# Designing a minibinder for an acidic site on a Shewanella orphan protein

This site on an orphan protein from Shewanella mixes many acidic side chains with a few basic ones and a short stretch rich in glycine and proline. A binder has to cover the nonpolar surface while compensating the charged groups it shields from water. All structures and outcomes here are computed, and none rests on a binding measurement.

Target sequence: MSMPKKLSVLCRVEPGCLGPDGREHIEAFCNLAQQAMKHFAVDLVTWTLVPRYDKTLPEMEYSIDNKWLSRSQVSIYFNTLGQDLDTFEEVFNDKLTAFINLYLARKS

Starting binder, a helical design of 70 residues: DEALRRYQETKEYHALMFRFFKLLRIILPIVRRRARRRGDPNVYRVLRIVRQIVKRIFRREARRIARALQ

In silico complex, binder last:
Amino acid sequence: MSMPKKLSVLCRVEPGCLGPDGREHIEAFCNLAQQAMKHFAVDLVTWTLVPRYDKTLPEMEYSIDNKWLSRSQVSIYFNTLGQDLDTFEEVFNDKLTAFINLYLARKS
Amino acid sequence: DEALRRYQETKEYHALMFRFFKLLRIILPIVRRRARRRGDPNVYRVLRIVRQIVKRIFRREARRIARALQ
Repeated sequence: MSMPKKLSVLCRVEPGCLGPDGREHIEAFCNLAQQAMKHFAVDLVTWTLVPRYDKTLPEMEYSIDNKWLSRSQVSIYFNTLGQDLDTFEEVFNDKLTAFINLYLARKS
Repeated sequence: DEALRRYQETKEYHALMFRFFKLLRIILPIVRRRARRRGDPNVYRVLRIVRQIVKRIFRREARRIARALQ
């Protein structure tokens, strides 16, 4: 209870990443990708992956203790842990892209 | 914009997004290699900026198409 809580990362995944019929597959994909991602940076973050249906909402949101953080605040938080936010996000995007490609290959 | 919202529900919108996703897969490795060859200490920041630019172009194109279909 006195330990700092992990950063919560909400990623909204665009259905179009899965092709013209992406809306039909995006929920299944998000469930699978979330399970595959749960070990990525597990000491730093807790992941939630959901479809991005509302295009007015951002693709990435970060929170601690249910309080949303600005990008500047998240960057400062990562720096106190010896991490770089831009590096973290690009590694995540590479992994997500790999999962998308695997999903598309098996769907066909 | 109501035209945009309707377009965003279509398979055509999602196909357009898929093409831009594929474009990123081609561009980002090239940008990464060039930034690393220059010894740029901010490689990942550069990649984020490139992603943002491509996404902005996609949003402009989607809006243009939505209005043309109106």

Each step makes one swap in the parent, the best design so far, and is judged against it. Target residues are always identified as such, and all others belong to the binder.

## 1. R48N

R48N is predicted to impair binding severely. In helix 3, R48 forms a salt bridge with target D86 while lying against target R71, a like charge. Asparagine would relieve that repulsion, but the variant cannot be placed reliably on the target, which suggests that arginine's reach and charge matter more.

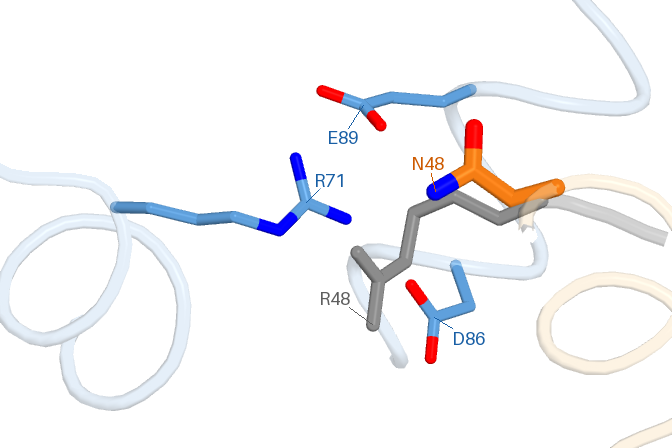
R48N overlaid on the parent's pose, with the old side chain in gray, the new one in orange, and target R71, D86 and E89 in blue. Dashes in these pictures mark polar contacts in a single prediction; only those that persist from model to model count as bonds in the text.

## 2. H14S

With H14S, the design comes out far behind in the prediction. The histidine, in helix 2, nestles against target P15, G16, P20 and R23. Serine is probably too small to cover that surface, and no dependable binding geometry emerges.

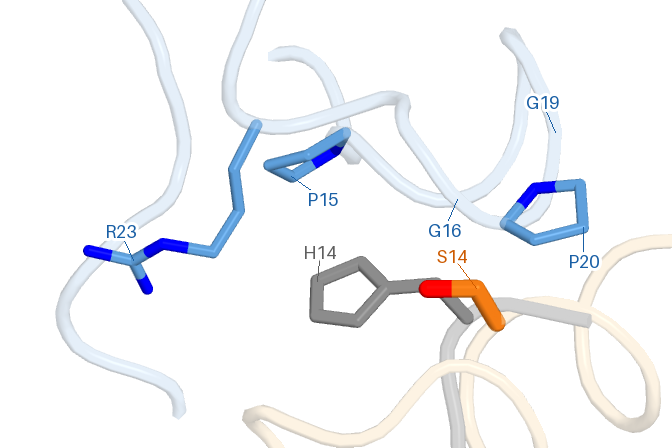
H14S overlaid on the parent's pose, among target P15, G16, G19, P20 and R23.

## 3. L47V

L47V is computed to be favorable. Both side chains rest against target E90 from helix 3, so the local contact does not explain the gain. Nearby, R45 acquires a salt bridge with target D86, perhaps because the shorter valine lets the helix settle differently. The swap is carried forward.

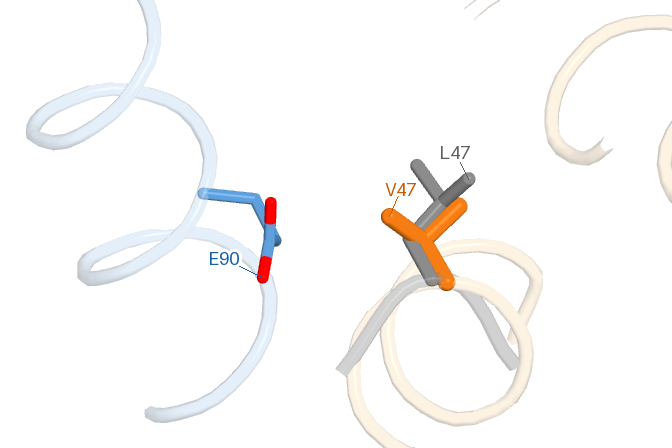
L47V beside target E90.

## 4. R45N

The swap R45N is predicted to destabilize the complex. Asparagine still touches target D86, but it cannot make the salt bridge that this helix 3 arginine forms in the current parent. Losing that charge pair is the likely cost, and R45 stays.

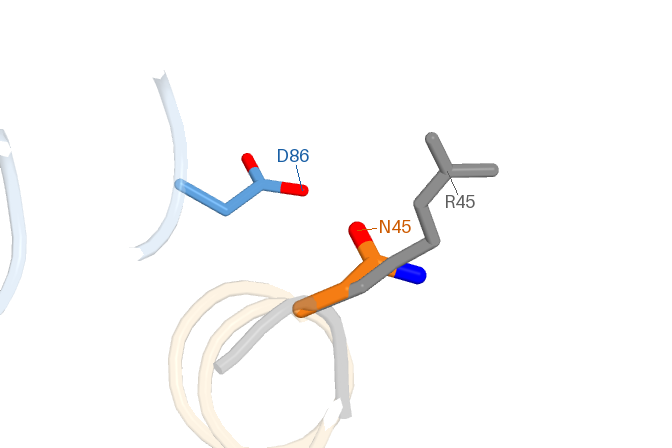
R45N next to target D86.

## 5. Y44P

Y44P comes out ahead in the prediction. Proline meets the same target residues as tyrosine: D86, T87 and E90. Relative to the parent, target E90 gains packing and a salt bridge with R32, while losing its contact with V47 and its salt bridge with R51.

Position 44 lies near the start of helix 3, where proline's rigid ring is more easily tolerated than in mid-helix. That fit, or the rearranged contacts, may account for the gain. The parent now carries V47 and P44.

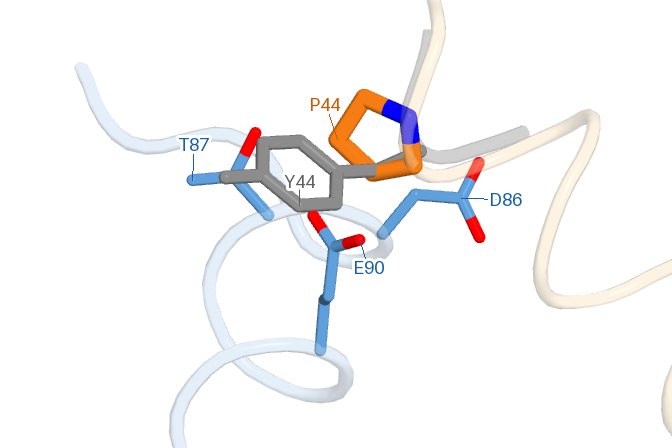
Y44P facing target D86, T87 and E90.

## 6. F21R

F21R is computed to be strongly unfavorable. The phenylalanine in helix 2 sits against target C17 and I100, whereas the arginine variant finds no convincing docked arrangement. A charged group is probably costly to bury on this nonpolar patch.

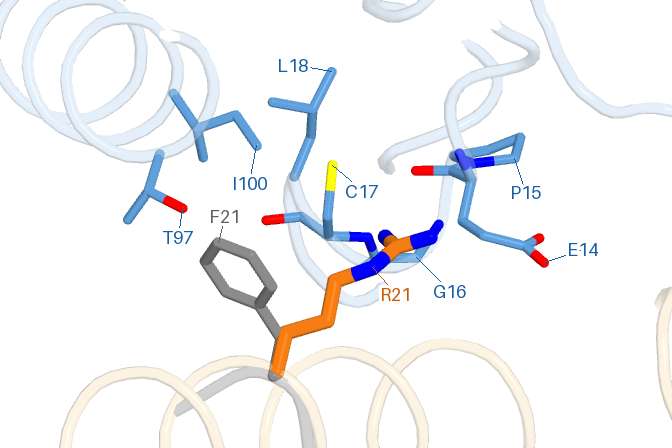
F21R overlaid on the parent's pose, with target residues including E14, C17, T97 and I100.

## 7. K11V

A large loss of binding is predicted for K11V. From helix 2, K11 forms a salt bridge with target D21. Valine has neither the length nor the charge to do so, a plausible reason why the binder's placement becomes uncertain.

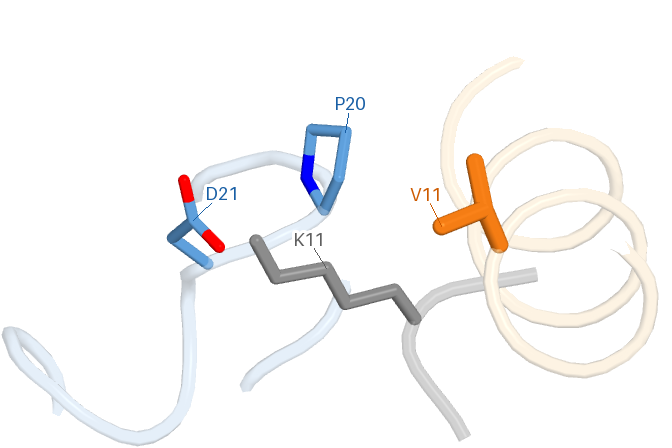
K11V overlaid on the parent's pose, near target P20 and D21.

## 8. R25E

R25E falls far behind in the prediction. In this parent, the helix 2 arginine only grazes target N101, so its direct contacts do not explain why the variant lacks a reliable pose. Reversing the charge may create longer-range repulsion from the acidic target.

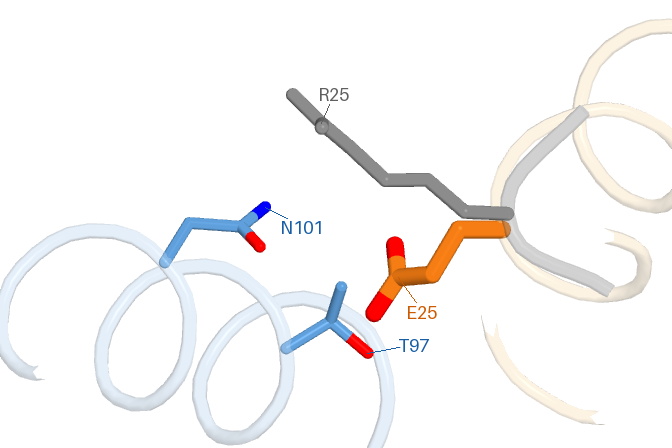
R25E overlaid on the parent's pose, near target T97 and N101.

## 9. F21Y

F21Y is computed to be roughly neutral. Tyrosine keeps the contact with target C17, exchanges target I100 for target E14, and hydrogen bonds to target E59. The new polar interaction may just offset the lost nonpolar contact and the cost of taking a hydroxyl out of water. The parent keeps F21.

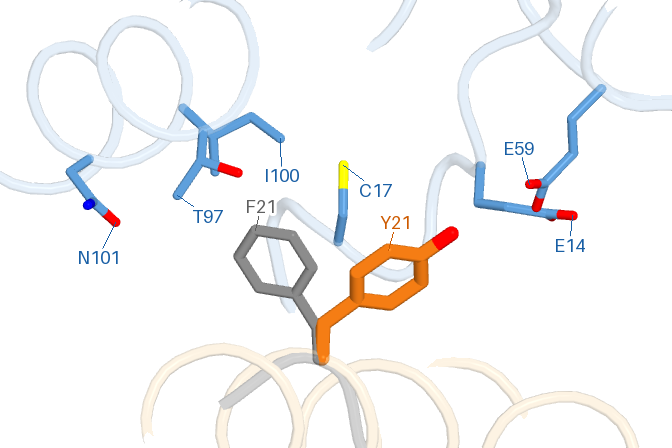
F21Y with target residues including E14, C17, E59 and I100.

## 10. M17Q

M17Q is predicted to improve binding. The methionine in helix 2 lies against target E14 and G16. Glutamine preserves both contacts and adds hydrogen bonds to target E14 and the backbone of target G16. Elsewhere, F21 trades target I100 for target E14, and H14 loses touch with target R23.

Glutamine is about as long as methionine, and its amide probably suits these polar groups better than a thioether does. Q17 joins V47 and P44 in the parent.

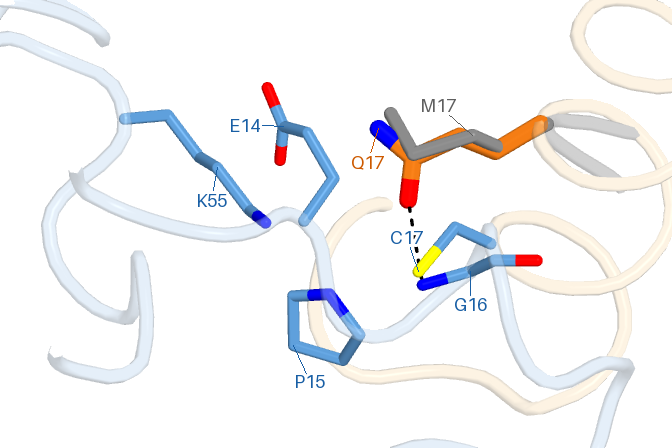
M17Q among target E14, P15, G16, C17 and K55.

## 11. N42H

The prediction is about level for N42H. This loop asparagine only brushes target D84 and D86, while histidine hydrogen bonds to the former and rests on the latter. However, R45 loses its contact with target D86, and F21 shifts from target E14 to target I100. The changes appear to cancel, and the swap is not kept.

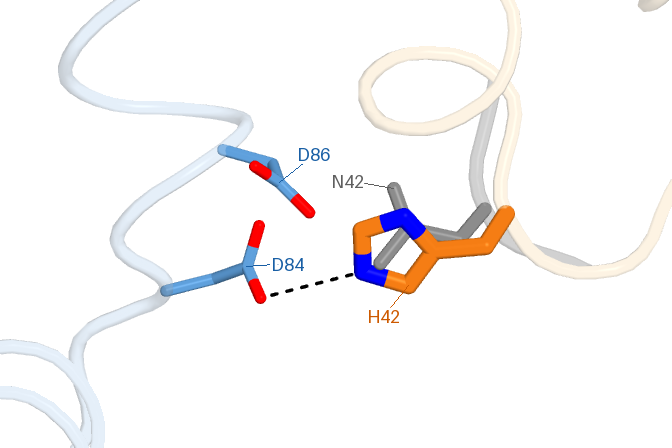
N42H beside target D84 and D86.

## 12. E9N

E9N leaves predicted binding essentially unchanged. The salt bridge from helix 1 to target R23 becomes a hydrogen bond, and H14 regains contact with that arginine. A negative charge seems unnecessary here, though the parent retains E9.

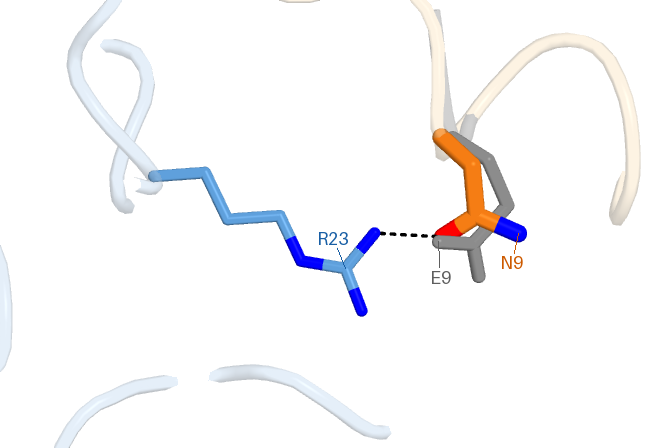
E9N next to target R23.

## 13. A15Y

A15Y is predicted to destabilize the complex greatly. Both residues touch target P20 from helix 2. Elsewhere, H14 gains contact with target R23, and R48 no longer lies as closely against target D86. These modest changes do not readily explain so large a penalty, although a bulky ring may be hard to accommodate where alanine already reaches the target.

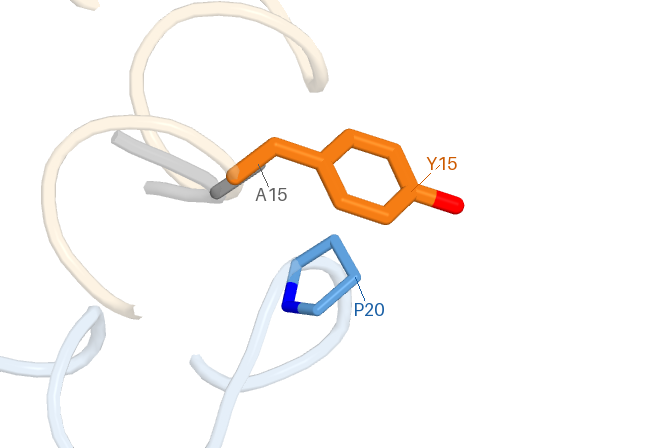
A15Y beside target P20.

## 14. Q17H

Q17H comes out behind in the prediction. Histidine still covers target E14 and G16 but makes neither of glutamine's hydrogen bonds. F21 also moves from target E14 to target I100, and R32 loses its packing against target E90. Since methionine lacks those hydrogen bonds too, they are the likeliest source of glutamine's advantage.

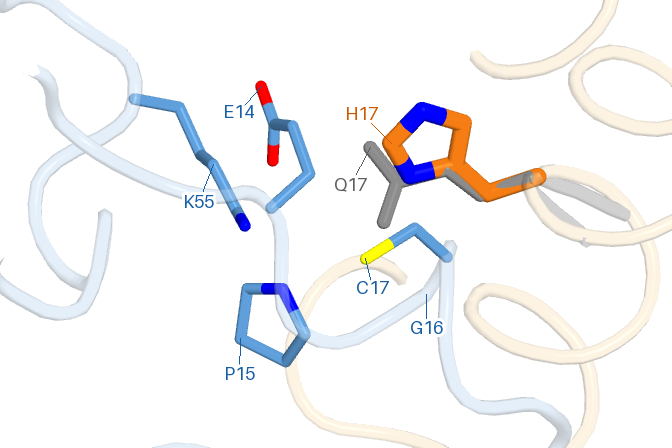
Q17H among target E14, P15, G16, C17 and K55.

## 15. K11L

K11L is computed to be highly unfavorable. Here lysine leans on target P20 as well as pairing with target D21, and with leucine the complex cannot be modelled with confidence. Leucine suits a helix better than valine, so their shared result points to the loss of lysine's charge and reach.

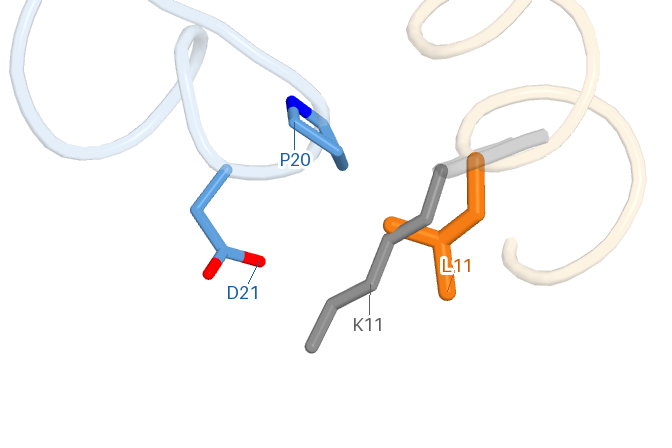
K11L overlaid on the parent's pose, near target P20 and D21.

## 16. E9G

With E9G, the computed stability of the complex hardly moves. Glycine gives up the salt bridge with target R23 and makes no lasting contact of its own. Together with E9N, this suggests that the charge pair contributes little. The parent is unchanged.

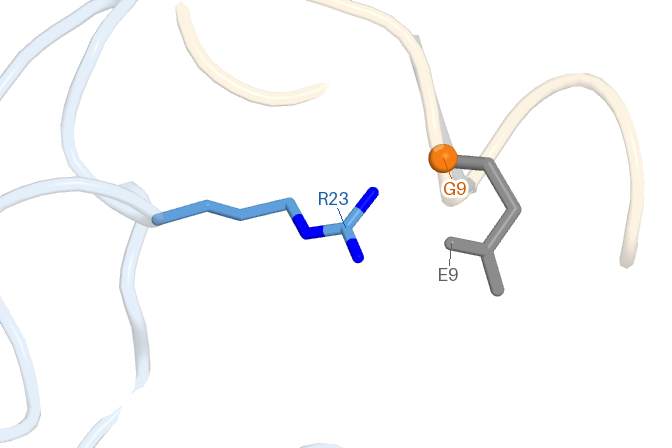
E9G with target R23.

## 17. R45S

R45S comes out about even in the prediction and is not carried forward. Serine hydrogen bonds to target D86, while R48 loses its packing on that residue. In this parent, R45 touches target D86 without the salt bridge it has in step 4, which may be why replacing it costs little.

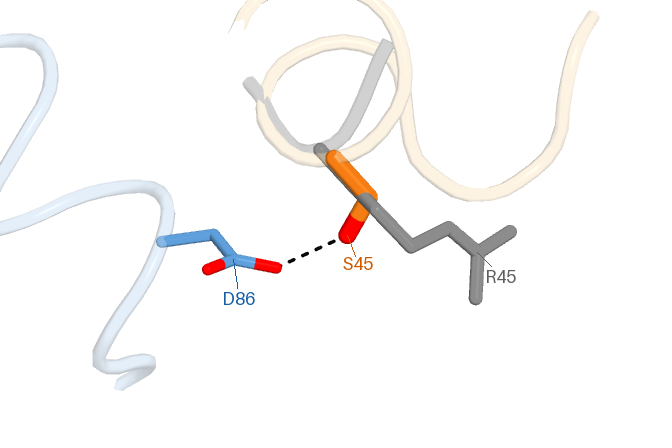
R45S next to target D86.

## 18. R32H

R32H is predicted neither to improve nor to impair binding appreciably. The helix 2 arginine lies against target E90 and forms salt bridges with target E90 and D94. Histidine offers a hydrogen bond to target E90 instead, and F21 switches from target E14 to target I100. The contacts leave it unclear why losing the salt bridges is tolerated. R32 remains.

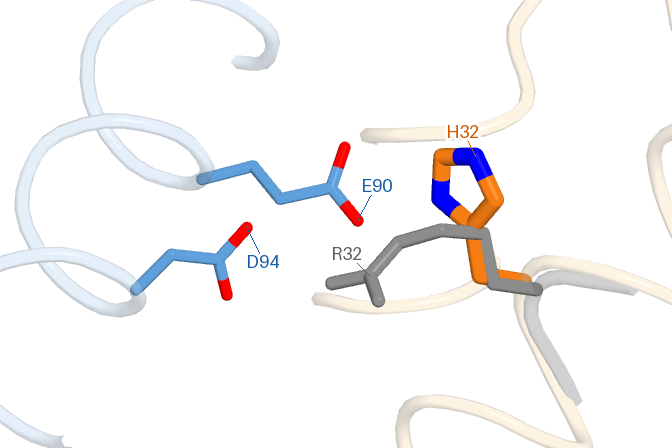
R32H facing target E90 and D94.

## The best design and what the target favors

The best design combines L47V, Y44P and M17Q, and it comes out far ahead of the start in the prediction, with a confidently modelled interface.

Final sequence: DEALRRYQETKEYHALQFRFFKLLRIILPIVRRRARRRGDPNVPRVVRIVRQIVKRIFRREARRIARALQ

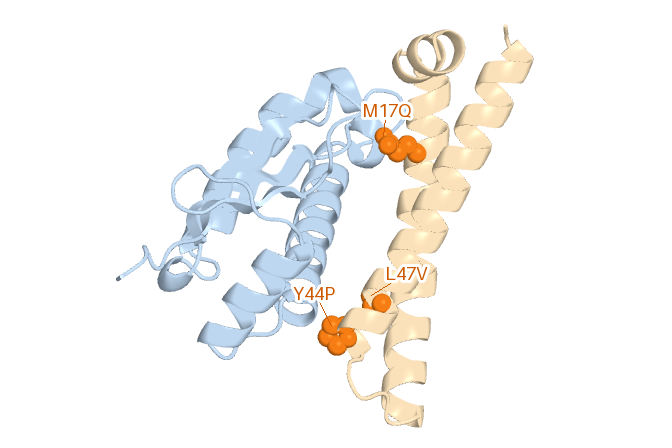
The whole final complex, with the target in pale blue, the binder in pale orange, and the side chains from M17Q, Y44P and L47V as orange spheres.

The predictions favor a close match between helix 2 and the target stretch from E14 to D21. That means a long, positive K11 for target D21, the ring of H14 against target P15, G16 and P20, a small residue at 15, and glutamine at 17 to hydrogen bond with target E14 and G16. Position 21 calls for an aromatic ring against target C17, either phenylalanine or tyrosine. F18 also covers this region, although no swap tests it.

On helix 3, the predictions favor R48 paired with target D86, along with proline at 44 and valine at 47. Positions 9, 32 and 42 tolerate the swaps tried, while position 45 appears to matter when it forms a salt bridge. The changes to avoid, by prediction, are nonpolar replacements for K11, shrinking H14, adding bulk at 15, placing a charge at 21, reversing the charge of R25, and trading R48 for a short neutral side chain.